# Side-chain replacements in a minibinder against a flavin reductase family protein

Target, a flavin reductase family protein from Micrococcales: MKYDPSSKNRPLAHSPFKALTVPRPIGWLSSVSTDGVENIAPYSQWQNLTFDPPMVMFAANQYPDGRRKDTVLNAEETGWFVWNMATWDLREQVNISAQVMGAHESEFDQMDVTRRSADLSATPMIAESPFQYECKYISTHRLPGNSKVGSIDIVYASVERIHLNDDYVTEDGKIDILKAKPIARMGYFDYTVVTETFEMRVPGADGDAQAGLSGNPT

Starting minibinder, 94 residues: MSRRSDQERIDSILAYFRGASGSSGGARFPADDDAQDELADQVFLLSDDGLANALRALDALLRSRGFSPEEIFAIARNLADIHLSRSRRRRRSR

Predicted structure:
């Protein structure tokens, strides 16, 4: 079967769009307003962009009442936000942070987590998360979509500090991702957890085309 | 695989807003990206009669959740905007 996303004639009960764009990394982003109201929420529209400097993006639709997301406003107004790795052990806290986003109450107050201060800003971090990026706001690119709620704020930021829990770093200087067990968004209500990886090397004349796997490509 | 009825879509729309509340500090909504996309998708796919029925049911629900008349109007306007999506108008240039 096939269909056009712009058509109301869809032969499926549920949209396949976000069910096929998987696994989606989770931007579990904490921020603080200029008035000191702390916020944390998961964004499944989160990705690395480039390496020099390390840059990230997240994308946020508007609330149903048309207001912009607090994470976007806090990033624009303070210049900072923090990424926290969403893990299997924290999955219930990630879910709680997804229930409420808005006004004058912090999602942190509803969660069983320990706040830790960032180094470069007043932004809170999740102490129980094994990794954080302190992200410095660069710009927002706004696309109108077909509706106000469907419009998108694309936030770009540079990674100015990376926090690593040493218990999750291997003796050979790599991230122990299988110990961290990050979760990612699948379609519908589903998540996956990373419990398995496999190595694959690009074939070539010498067989070593991927020798420099550092995260700082040459 | 079968298409959803308007009533099944309305039930899905209402389920999203059962997780929302009006408060003295402002309106609060479920933050989950996929839940918000599902809401928008179901609103887009409603018939015109389905939208009218959804907005009537939603008015009652949002009042019971503490939303003000102004907040209810903004939500209704924005959902109608999703429903009336400009897919055909994109062909005519803006």
């Amino acid at each position: 079967m096939k269909y056009d996303p712009s058509s109301k004639n869809r032969p499926l009960a549920h949209s396949p769009f976000k069910a096929l764009t998987v696994p989606r990394p989770i931007g579990w982003l904490s921020s603080v307003s200029t008035d000191g109201v702390e916020n944390i929420a998961p964004y499944s529209q989160w990705q690395n962009l480039t390496f020099d400097p390390p840059m990230v993006m997240f994308a946020a639709n508007q609330y149903p009442d048309g207001r912009r997301k607090d994470t976007v406003l806090n990033a624009e107004e303070t210049g900072w936000f923090v990424w926290n790795m969403a893990t299997w052990d924290l999955r219930e806290q990630v879910n709680i942070s997804a229930q409420v986003m808005g006004a004058h109450e912090s999602e942190f107050d509803q969660m069983d987590v320990t706040r830790r201060s960032a180094d470069l800003s007043a932004t809170p971090m999740i102490a129980e998360s094994p990794f954080q990026y302190e992200c410095k706001y660069i710009s927002t690119h706004r696309l109108p979509g077909n509706s106000k709620v469907g419009s998108i704020d694309i936030v770009y930021a540079s990674v100015e500090r990376i926090h690593l829990n040493d218990d999750y770093v291997t003796e050979d200087g790599k991230i122990d991702i299988l110990k961290a067990k990050p979760i990612a968004r699948m379609g519908y209500f589903d998540y996956t957890v990373v419990t398995e990886t496999f190595e694959m090397r690009v074939p070539g004349a010498d067989g070593d085309a991927q020798a420099g796997l550092s995260g700082n490509p040459t | 695989m079968s298409r959803r009825s308007d009533q099944e879509r309305i039930d899905s729309i209402l389920a999203y807003f059962r997780g929302a509340s009006g408060s003295s500090g402002g309106a609060r909504f479920p933050a989950d990206d996929d839940a918000q996309d599902e809401l928008a998708d179901q609103v887009f796919l409603l018939s015109d009669d389905g939208l009218a029925n959804a907005l009537r049911a939603l008015d009652a629900l949002l009042r019971s959740r503490g939303f003000s008349p102004e907040e209810i109007f903004a939500i209704a306007r924005n959902l109608a905007d999703i429903h009336l999506s400009r897919s055909r108008r994109r062909r005519r240039s803006r």

The site consisted largely of target loops, including an N-terminal stretch bearing K8 and R10, the N61–K69 segment, and the regions around M101 and N146. Target K18, R24 and R185 added positive charge. All structures and binding outcomes described here came from computation rather than experiment.

In each round, a script made replacements in the working design, meaning the best design so far. Residues belong to the binder unless labelled as the target's.

## The binder's loops and the target's N-terminal stretch

In round 1, the predicted binding outcome for S23->G + G26->S + S87->Q, relative to the starting design, was a wash. Positions 23 (loop) and 87 (helix 4) had no stable partner before or after, and loop position 26 merely went from grazing target A103 to grazing target R67. The starting design was retained.

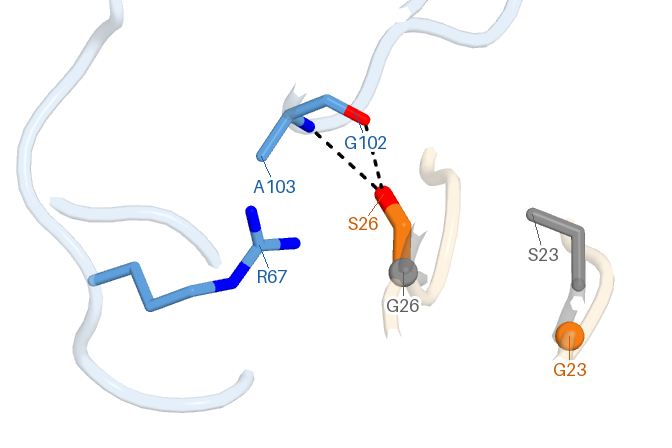
G26->S + S23->G with target R67, G102 and A103, showing old side chains in gray, new ones in orange and target residues in blue. Dashes in these pictures mark polar contacts in a single prediction; some don't hold up in repeat predictions, and the text doesn't count them.

In round 2, R4->L + F29->Y was predicted to favor complex formation. L4 rested against target A13, as arginine had. Y29 preserved the ring's packing against target Y63, P64 and D65 and added a hydrogen bond to that aspartate, while S2 gained a backbone bond with target A13. Neither loop replacement could be credited alone, and both entered the working design.

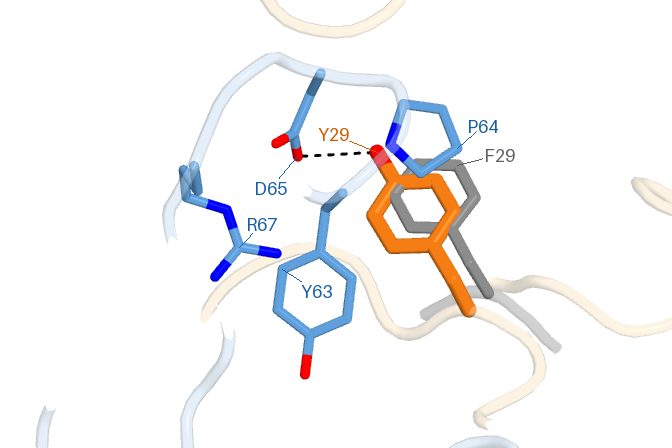
F29->Y with target Y63, P64, D65 and R67.

In round 3, what L45->I + H83->Q did was reduce predicted binding. On helix 2, I45 still lay against target K8 and also reached target R10. On helix 4, Q83 lost the backbone hydrogen bond to target K8. That loss may have mattered, although L46 acquired a bond to the same lysine. Neither replacement was kept.

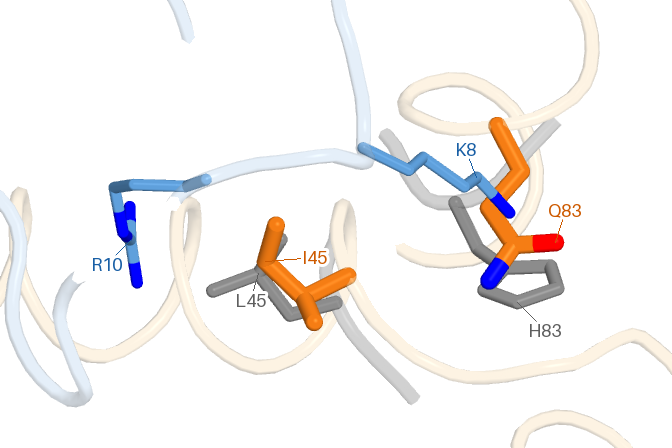
L45->I + H83->Q with target K8 and R10.

In round 4, R28->E + D32->T + A74->G was computed to be unfavorable for binding. Loop position 28 shifted from target G102 to target V100 and M101. T32 contacted target A98 but lacked aspartate's salt bridge to target R185, and G74 on helix 4 gave up packing against target D65. Losing the charge pair was one plausible cause, and the variant was discarded.

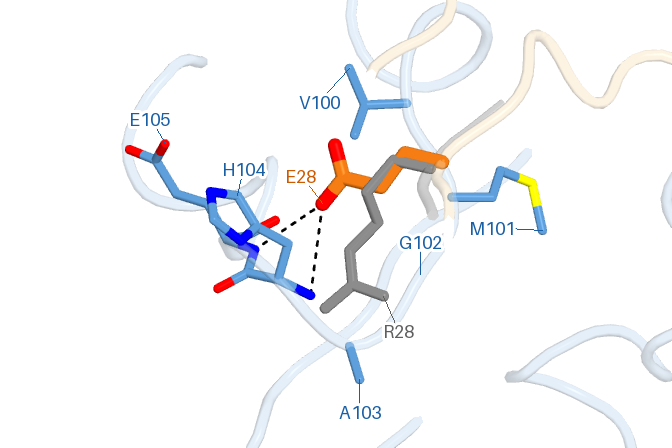
R28->E with target V100 through E105.

In round 5, R3->S + S85->A was expected to leave the binder about as able to bind the target. The shorter S3 dropped a hydrogen bond to target N9, suggesting that this loop contact was dispensable. A85 on helix 4 sat against target N146 without needing a hydroxyl. The working design was unchanged.

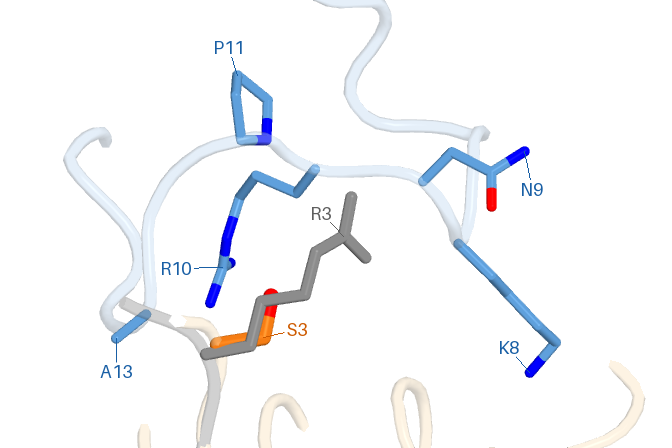
R3->S with target K8, N9, R10, P11 and A13.

## Helix 2 and the loop leading into it

Round 6 set S21->F + D33->N + I75->L against the working design, and the variant was modelled to bind more weakly. Loop residue F21 gained packing against target V100, M101 and G102. On helix 2, neutral N33 exchanged hydrogen bonds with target S44 for others with target A59 and K69. On helix 4, L75 kept target P64 but lost target D65. Either change may have outweighed the added aromatic contact, and none was retained.

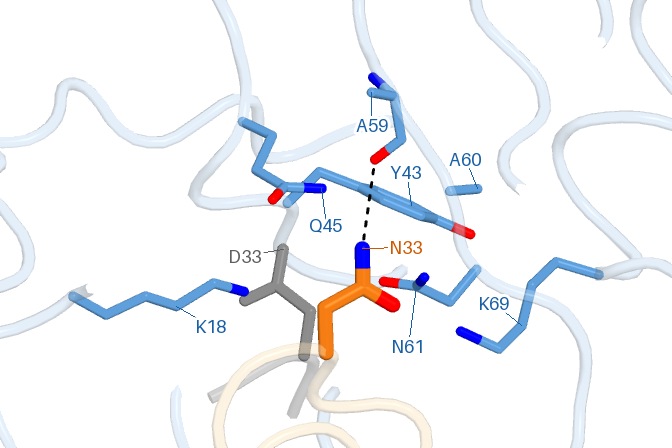
D33->N with target K18, A59, N61 and K69.

In round 7, the computed outcome for R3->P + R28->I was a loss of binding strength. P3 lacked the hydrogen bond to target N9, and I28 found no lasting partner where arginine had met target G102. Two conformationally restrictive residues may have suited these loops poorly. Both were dropped.

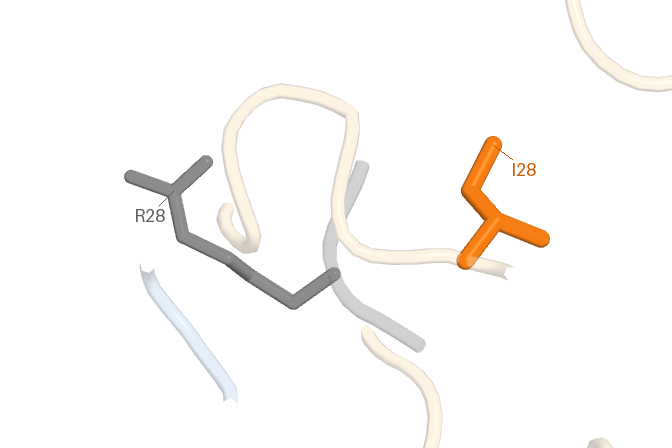
R28->I, with the old binder laid onto the new pose and no target residue near enough to draw.

In round 8, D32->Y + D33->T was predicted to disfavor complex formation. Y32 traded the salt bridge to target R185 for packing against target F189, and T33 traded hydrogen bonds to target S44 for packing against target Y43. Such contacts were probably poor substitutes for carboxylates beside a basic surface. Both aspartates stayed.

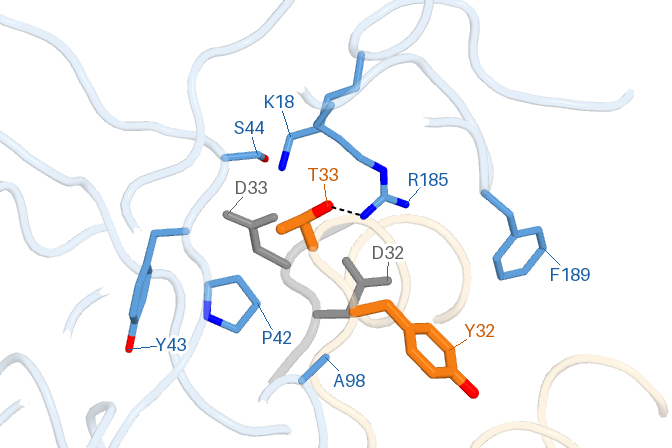
D32->Y + D33->T with target Y43, S44, R185 and F189.

In round 9, the effect of Q36->L + D37->E + R86->G was to boost predicted binding. On helix 2, Q36 had hydrogen-bonded to target Q62 and K69, whereas L36 nestled against target N61, P64 and V149. E37 remained against target K18 without the former salt bridge, and G86 on helix 4 relinquished a hydrogen bond and packing with target S6. Nearby, D33 moved from target S44 to target K18 and N61. Leucine's fit against nonpolar proline and valine offered a likely explanation, though it was not tested alone. All three replacements were carried forward.

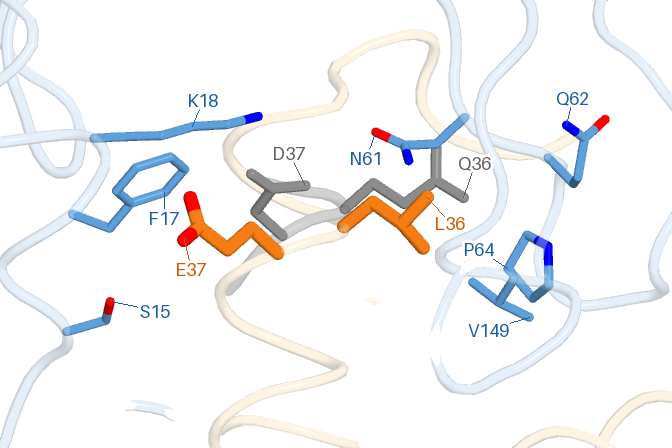
Q36->L + D37->E with target K18, N61, Q62, P64 and V149.

In round 10, S23->R + D34->N + R90->Y was roughly neutral for computed binding. N34 on helix 2 lost salt bridges to target K18, R24 and R185 but hydrogen-bonded to target R24, M186 and Y188. Loop residue R23 paired with target E105, while Y90 on helix 4 made no persistent contact. The new polar interactions may have offset the lost ones. The variant was not adopted.

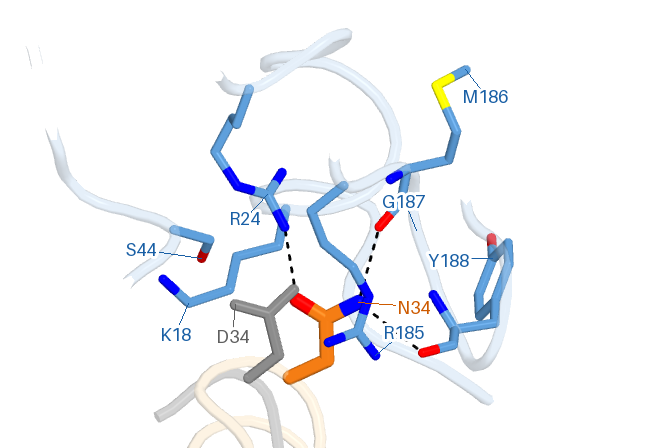
D34->N with target K18, R24, R185, M186 and Y188.

## Helix 4 and the surfaces around target P64

In round 11, D32->W + L46->E + N78->W was predicted to leave the binder far less able to bind the target. Previously, D32 had paired with target R185, loop residue L46 had skimmed target K8, and N78 had hydrogen-bonded to the backbone of target P64 and D65. The variant could not be placed reliably, so its contacts were unknown. Bulky tryptophans at two polar contact points might have obstructed the fit. It was discarded.

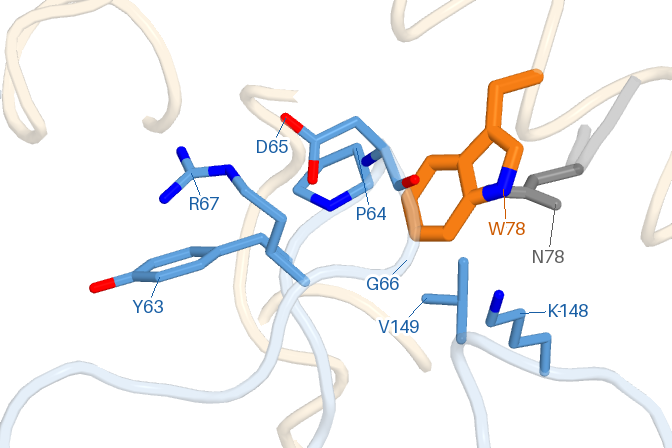
N78->W, with the variant laid onto the earlier design's pose, beside target Y63 through R67, K148 and V149.

Round 12 compared A27->V + I75->L + R90->L with the working design, and modelled binding was weaker. Loop residue V27 lost the backbone hydrogen bond to target R67, L75 again lost target D65, and L90 had no stable partner. F17, Y29 and A74 also shed contacts along target Y63–D65, suggesting a broader disturbance around that loop. Nothing was carried forward.

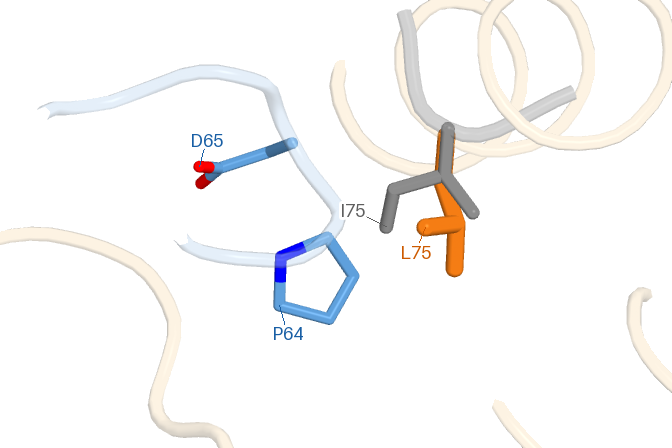
I75->L with target P64 and D65.

In round 13, the predicted binding outcome for D41->L + D81->T + H83->R was a loss. L41 on helix 2 replaced a salt bridge to target R10 with packing against target H14 and S15. T81 gained contacts with target S147 and K148, but R83 lost the backbone bond to target K8 and brought positive charge close to it. Poorer charge matching probably contributed, and the working design stood.

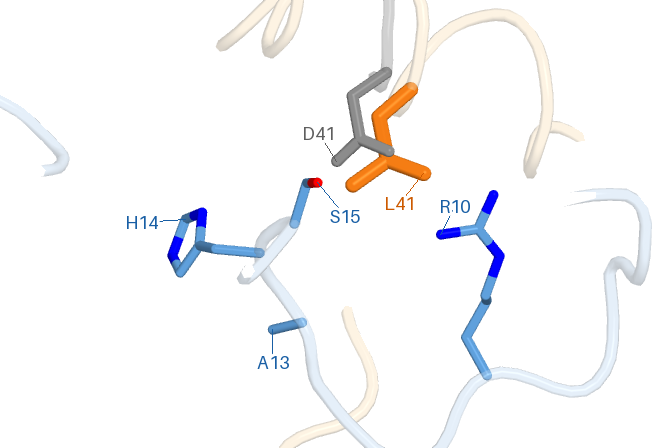
D41->L with target R10, A13, H14 and S15.

In round 14, A31->K + N78->T was expected to leave complex formation essentially unaffected. Loop residue K31 exchanged its backbone bond with target A98 for hydrogen bonds to target K69 and S97 and a salt bridge to target E107. T78 kept the bond to target P64 but lost target D65 and V149. Gains and losses may have cancelled, and neither replacement was kept.

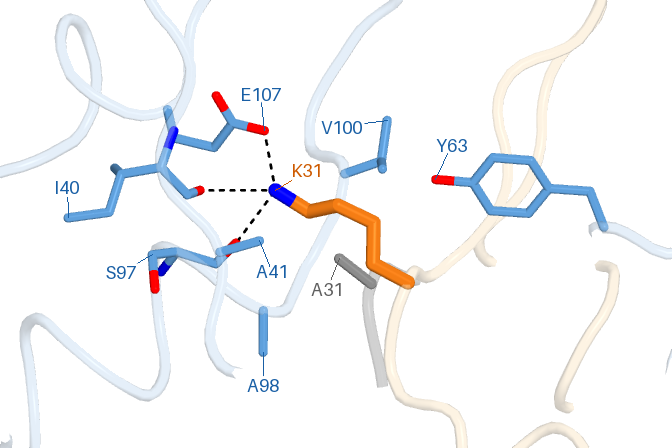
A31->K with target S97, A98, V100 and E107.

In round 15, what S2->P + Y29->L did was leave predicted binding much as it was. Proline, lacking both a hydroxyl and an amide hydrogen, gave up hydrogen bonds to target P11 and A13. L29 still covered target Y63, P64 and D65 without tyrosine's hydrogen bond, suggesting that packing could suffice there. The working design was retained.

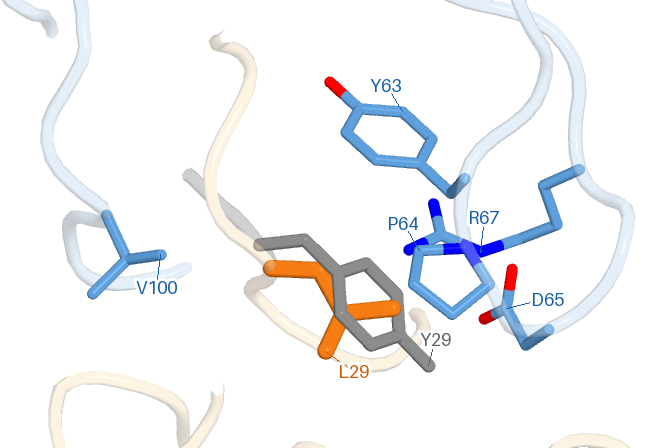
Y29->L with target Y63, P64, D65, R67 and V100.

## The whole interface

The best design came from round 9 and carried R4->L + F29->Y + Q36->L + D37->E + R86->G. It was predicted to bind better than the starting design, with a confidently modelled interface.

Final sequence: MSRLSDQERIDSILAYFRGASGSSGGARYPADDDALEELADQVFLLSDDGLANALRALDALLRSRGFSPEEIFAIARNLADIHLSGSRRRRRSR

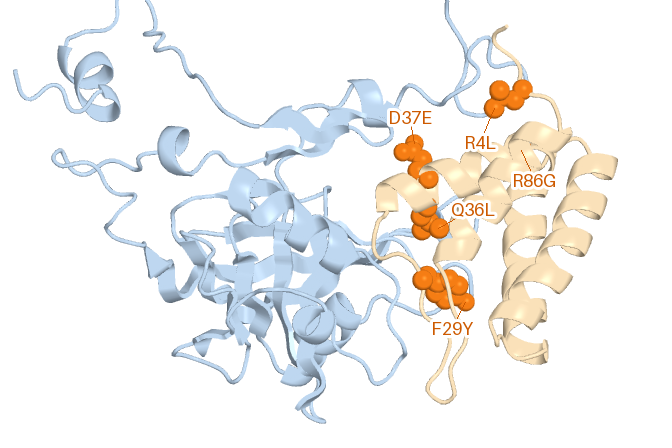
The final complex, with the target in pale blue, the binder in pale orange and side chains that differ from the start as orange spheres.

The predictions favored a binder that combined an acidic face with a nonpolar cluster, although grouped replacements left individual contributions uncertain. D32, D33, D34 and D41 paired with the basic target residues R10, K18, R24, K69 and R185. Y16, F17, Y29, L36 and I75 surrounded target P64, while a small polar residue at position 78 bonded to its backbone. F44, L45 and H83 held target K8.

Variants containing L29, K31, N34 or T78 were tolerated, as were several changes near the chain ends. Predicted binding fell in every variant that replaced R28, D32, D33, D41, I75 or H83. The predictions thus favored keeping those residues, avoiding positive charge beside target K8 and, above all, avoiding the combination of tryptophans at positions 32 and 78 with glutamate at 46.